# Fitting a nanobody to bacterial YajA

How does a binder grip a surface where much of the available chemistry is backbone? This site on the bacterial protein YajA combines helix ends, a loop carrying an aspartate, and an exposed strand. Water already satisfies their polar groups, so a nanobody has to replace whatever hydrogen bonds it displaces.

Target sequence: MIDKPTPEQVKNARVKAGFTQQQAADRFGFTLSAWQAKETTGKTSRGLAAGTYEMLLLLADEHPEYKLTKRN

Starting nanobody: QVQLVESGGALVQPGGSLRLSCAASGFSGGIDKMRWYRQAPGKEREWVAAIRFEDNTKTYEDSVKGRFTISRDDARNTVYLQMNSLKPEDTAVYYCAARPGGYYVITPGGGGGHHWGQGTQVTVSS

All structures and outcomes here are computed predictions, not laboratory measurements. Numbering runs sequentially along each chain, without an antibody scheme.

Initially, the nanobody's CDR3 loop follows the target's strand, while CDR1, CDR2 and some framework residues meet the helical region. Each step makes a mutation in the current lead, the best nanobody so far.

## Step 1: G113M

Problem: G113 in CDR3 only grazes target D61, K67 and L68. What does a long methionine do here?

Solution: Predicted affinity holds about level, and the start remains the current lead. M113 rests against D61, while CDR1 contacts are both gained and lost, perhaps cancelling out.

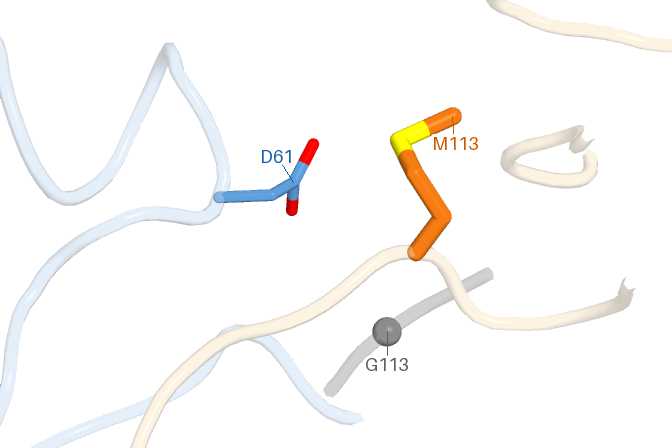
G113M beside target D61, with the old binder overlaid on the new pose, the old residue gray, the new orange and the target blue. Only one of the repeated predictions is pictured each time, with dashes for its possible hydrogen bonds; the discussion ignores those that don't recur across predictions.

## Step 2: G101D

Problem: The backbone of CDR3's G101 hydrogen-bonds to target K70. Does adding a negative charge matter?

Solution: The variant is predicted to bind about equally and is not kept. The backbone bond persists, and no salt bridge forms to reward the charge.

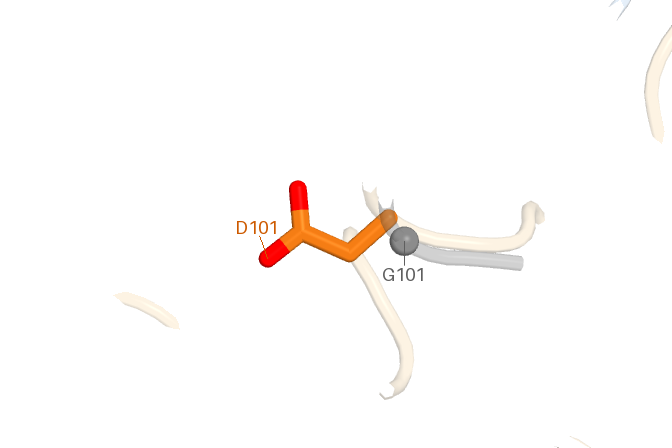
G101D, with no target residue near enough to draw.

## Step 3: G109N

Problem: G109 in CDR3 shares a backbone hydrogen bond with target E65. How does asparagine compare?

Solution: Predicted affinity decreases sharply, so glycine stays. The variant cannot be placed reliably on the target. Possibly the loop needs glycine's small size or unusual backbone angles here.

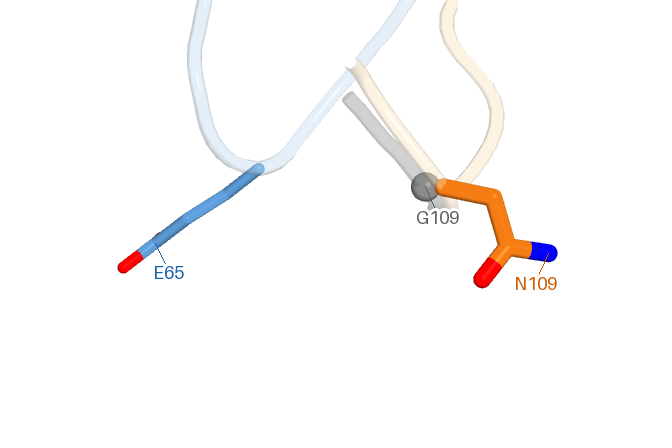
G109N near target E65.

## Step 4: T107W

Problem: T107 in CDR3 pairs with target K67's backbone, and both touches and hydrogen-bonds to T69. What about tryptophan?

Solution: This is a poorer predicted binder and is dropped. Its binding geometry is uncertain, but the bulky ring may crowd the paired strands.

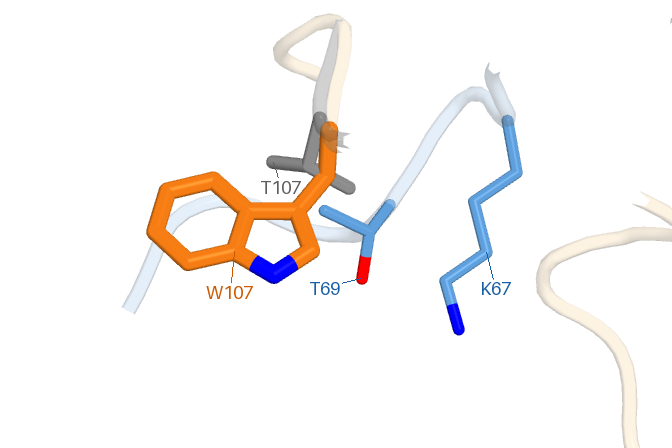
T107W with target K67 and T69.

## Step 5: H114Q

Problem: H114, late in CDR3, lies against target D61. What happens when an amide replaces its ring?

Solution: Predicted affinity increases greatly, and H114Q enters the current lead. Q114 still touches D61, and binder P100 now meets target K70. Flexible glutamine may let the loop settle, though these contacts hardly explain so large a gain.

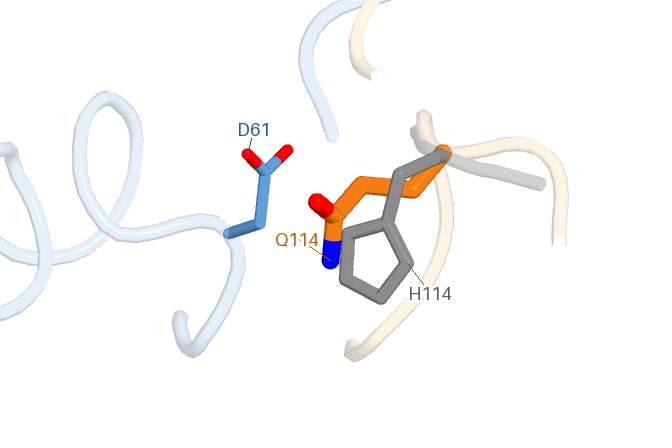
H114Q beside target D61.

## Step 6: Y103F

Problem: Y103 in CDR3 bonds backbone to backbone with target R71. Does its hydroxyl count?

Solution: Predicted binding is essentially unchanged, so the current lead stands. F103 keeps the bond and binder R99 adds contact with target D61. The hydroxyl seems dispensable.

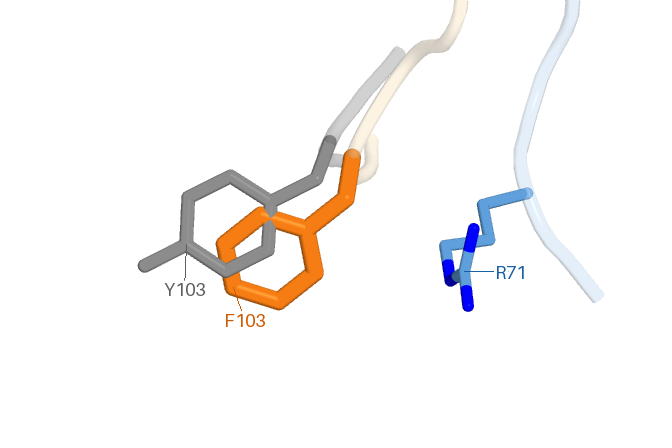
Y103F beside target R71.

## Step 7: I106V

Problem: I106 in CDR3 nestles against target L58 and Y66. What follows from removing a carbon?

Solution: Valine gives a comparable predicted binder and is not adopted. It touches Y66 but loses L58, while binder G113's backbone bonds to target D61. The L58 contact may be minor, or its loss offset.

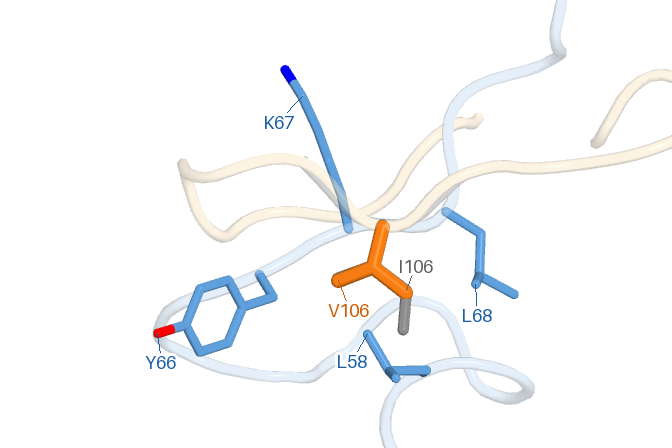
I106V among target L58, Y66, K67 and L68.

## Step 8: G101L

Problem: In the current lead, CDR3's G101 merely brushes target K70. How does a hydrophobic leucine fare?

Solution: Predicted affinity hardly moves, and glycine remains. L101 bonds to K70 through its backbone, as aspartate does, suggesting that side chains contribute little here.

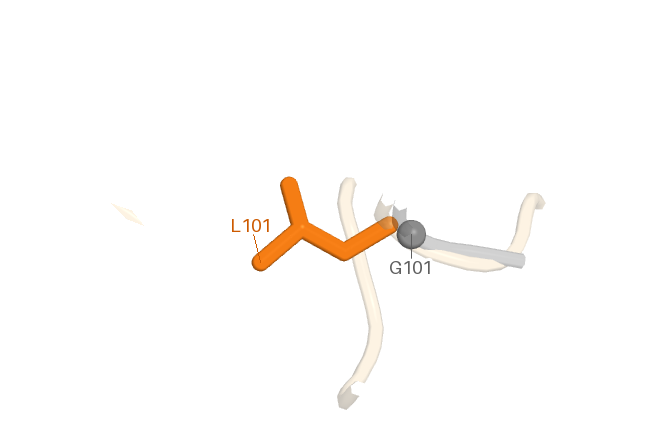
G101L, with no target residue close enough to show.

## Step 9: T107S

Problem: CDR3's T107 bonds to target K67 and T69 and leans on the latter. What if it loses its methyl group?

Solution: The variant is predicted to bind similarly, and threonine stays. Serine keeps the hydrogen bonds, although packing against target T69 and L58 lapses. A small polar residue apparently suffices.

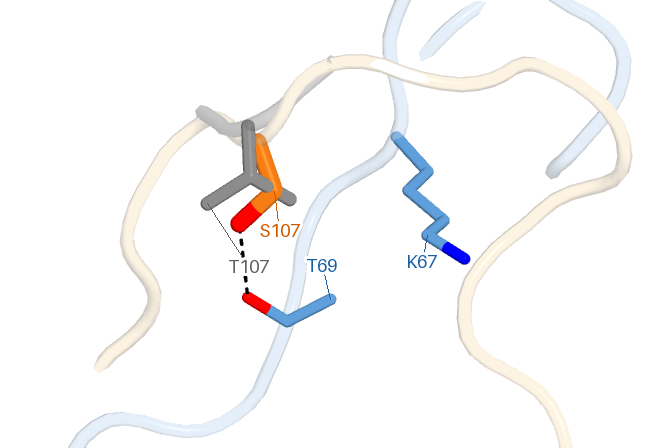
T107S with target K67 and T69.

## Step 10: R99I

Problem: R99 in CDR3 forms a salt bridge with target D61, touches L68 and hydrogen-bonds to its backbone. What does nonpolar isoleucine bring?

Solution: The variant is predicted to bind far worse and is discarded. No dependable arrangement of the complex emerges. Isoleucine offers neither charge nor side-chain hydrogen bonds, which probably contributes.

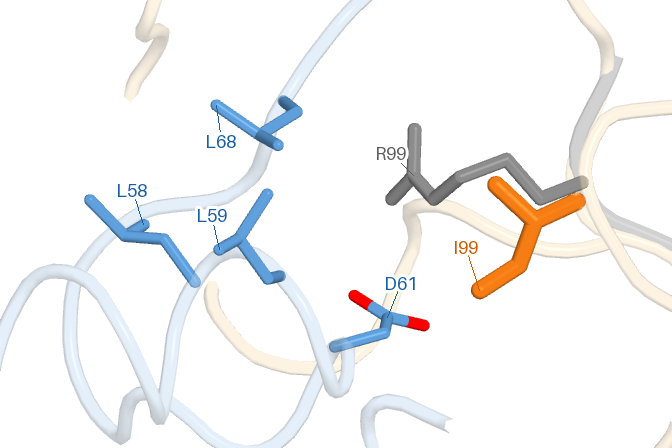
R99I among target L58, L59, D61 and L68.

## Step 11: Y103P

Problem: CDR3's Y103 holds target R71 through their backbones. How does proline, which restricts backbone rotation, compare?

Solution: It makes a better predicted binder, and Y103P joins the current lead. The R71 bond survives, and the backbones of binder G101 and G102 now bond to target K70. Since phenylalanine changes little, the likely benefit is proline's shaping of the loop.

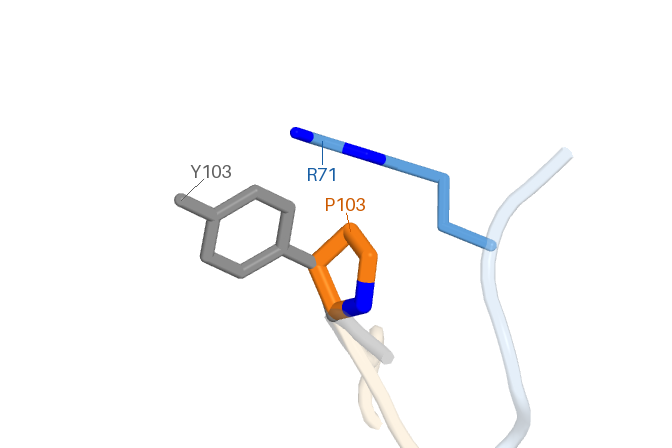
Y103P beside target R71.

## Step 12: K33I

Problem: K33 in CDR1 hydrogen-bonds to the backbones of target A17 and L59. What happens with isoleucine?

Solution: Predicted affinity increases, so K33I is carried forward. I33 makes only glancing contact, while binder R99 switches its hydrogen bond from target L68 to L59. Removing lysine may relieve crowding of positive charges near binder R35 and R99, or avoid the cost of stripping its water.

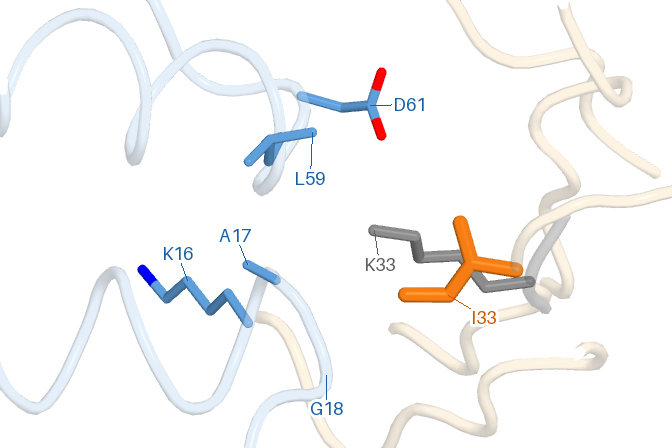
K33I near target K16, A17, G18, L59 and D61.

## Step 13: R35V

Problem: R35 in CDR1 bonds to the backbones of target K16, L59 and A60 and pairs with D61's charge. How does a similar hydrophobic swap fare here?

Solution: The variant is predicted to bind worse, so arginine stays. V35 finds no lasting contact, and binder R99 also loses its salt bridge to D61. R35 seems to organize this polar cluster.

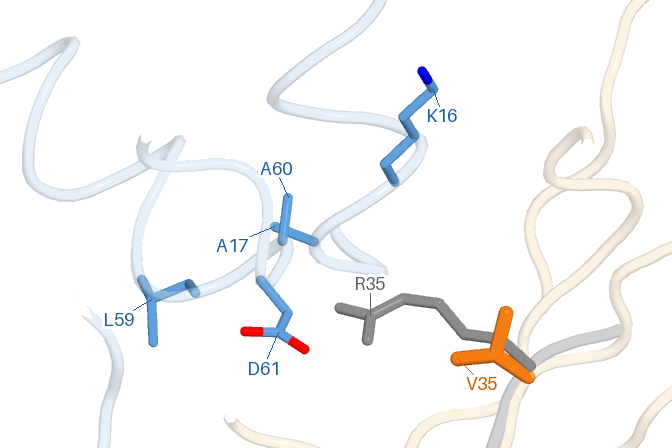
R35V near target K16, A17, L59, A60 and D61.

## Step 14: G110E

Problem: G110 in CDR3 currently pairs with target E65's backbone. What does glutamate change?

Solution: Predicted affinity stays much the same, and the mutation is left behind. E110 only skims target H63 and P64. Backbone bonds to target E65 and H63 give way to others with Y66 and D61, so the loop appears to compensate.

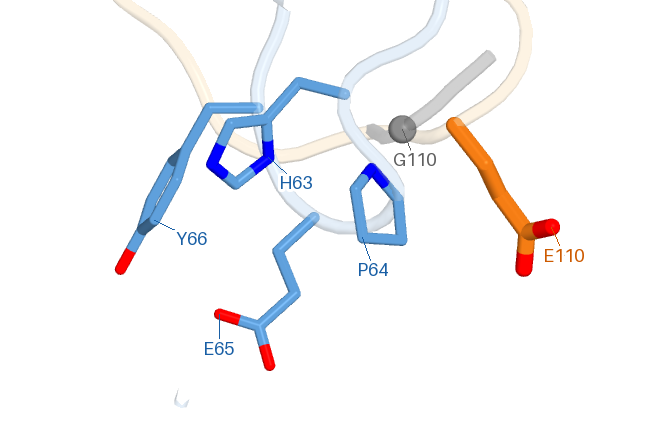
G110E alongside target H63, P64, E65 and Y66.

## Step 15: R99G

Problem: CDR3's R99 now bonds to target L59's backbone, touches L68 and forms a salt bridge with D61. What if its side chain goes altogether?

Solution: Predicted affinity decreases, and arginine is retained. G99 has no stable contact, and binder R35 loses its own bridge to D61, although G113 and Q114 gain hydrogen bonds there. The arginines probably support each other.

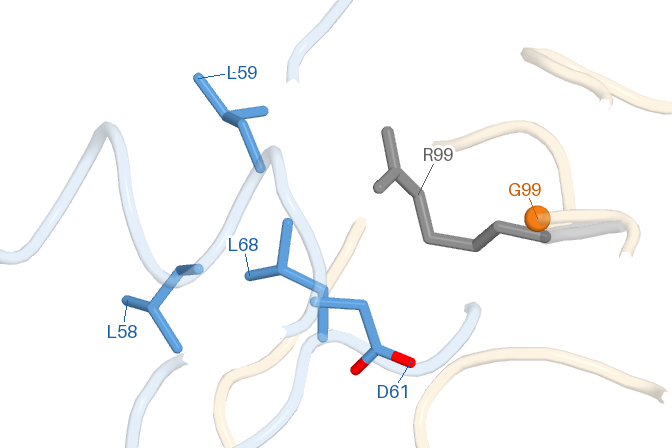
R99G among target L58, L59, D61 and L68.

## Step 16: V105L

Problem: V105 in CDR3 pairs with target T69's backbone and sits against T69 and R71. Does a longer side chain matter?

Solution: Leucine is predicted to bind about as well, leaving the current lead in place. It keeps the backbone bond and R71 contact but not the T69 packing, so extra length seemingly buys nothing.

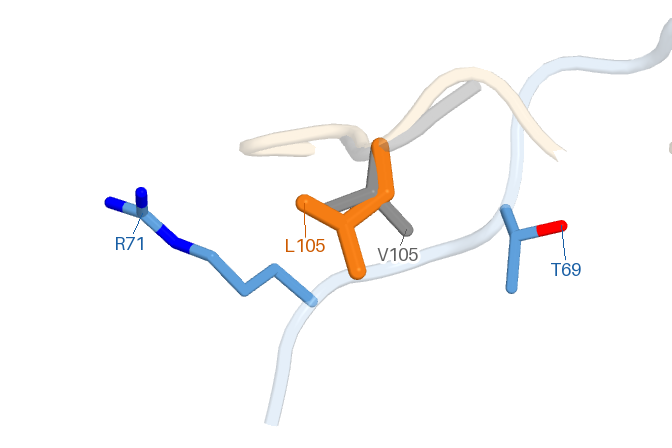
V105L with target T69 and R71.

## Step 17: T107S

Problem: CDR3's T107 still bonds to target K67 and T69. With Y103P+K33I now present, how does serine fare?

Solution: Predicted binding is again level, and threonine remains. Serine preserves the hydrogen bonds and, this time, the T69 packing. The methyl group looks optional in both settings.

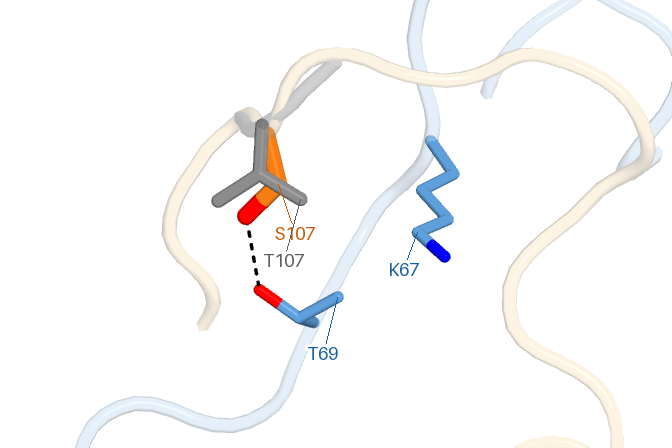
T107S beside target K67 and T69.

## Step 18: V105S

Problem: CDR3's V105 offers target T69 and R71 a nonpolar surface, besides bonding to T69's backbone. What about small, polar serine?

Solution: Predicted affinity is about the same, so valine stays. The packing disappears while the backbone bond survives, suggesting that this position works mainly through its main chain.

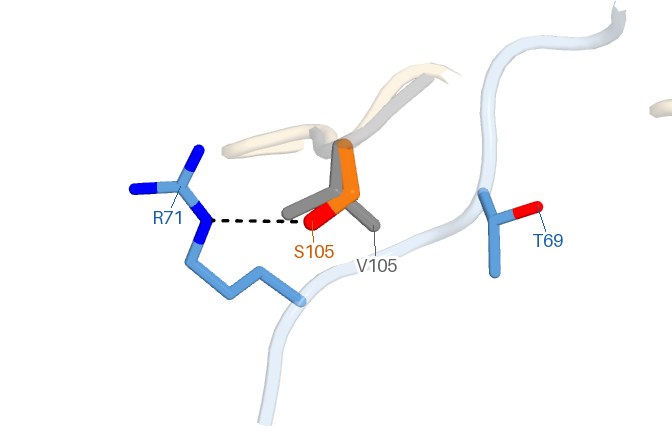
V105S with target T69 and R71.

## What YajA wants from a binder

The best design of the series carries K33I+Y103P+H114Q and is predicted to bind far better than the start.

Final nanobody: QVQLVESGGALVQPGGSLRLSCAASGFSGGIDIMRWYRQAPGKEREWVAAIRFEDNTKTYEDSVKGRFTISRDDARNTVYLQMNSLKPEDTAVYYCAARPGGPYVITPGGGGGQHWGQGTQVTVSS

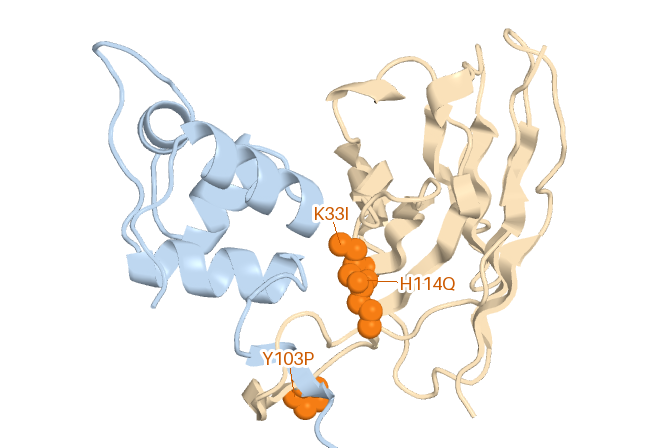
The final complex, with YajA pale blue, the nanobody pale orange and the side chains of K33I+Y103P+H114Q as orange spheres.

The predictions favor arginines at binder positions 35 and 99, where they share target D61 and bond to nearby backbone. Positive charge is not favored everywhere: isoleucine outranks lysine at 33. At 114, also beside D61, glutamine is strongly preferred to histidine.

Along the target's strand, they favor a CDR3 that presents its backbone for pairing, with proline at 103, a small hydroxyl-bearing residue at 107 and glycine at 109. Positions 101, 105, 106, 110 and 113 tolerate the substitutions tried. Binder W47, R52, D55, T57, T59 and D62 also contact the target, but their preferences remain untested.

The changes to avoid, by these predictions, are removing the arginine at 35 or 99, putting a bulky ring at 107, and placing asparagine at 109.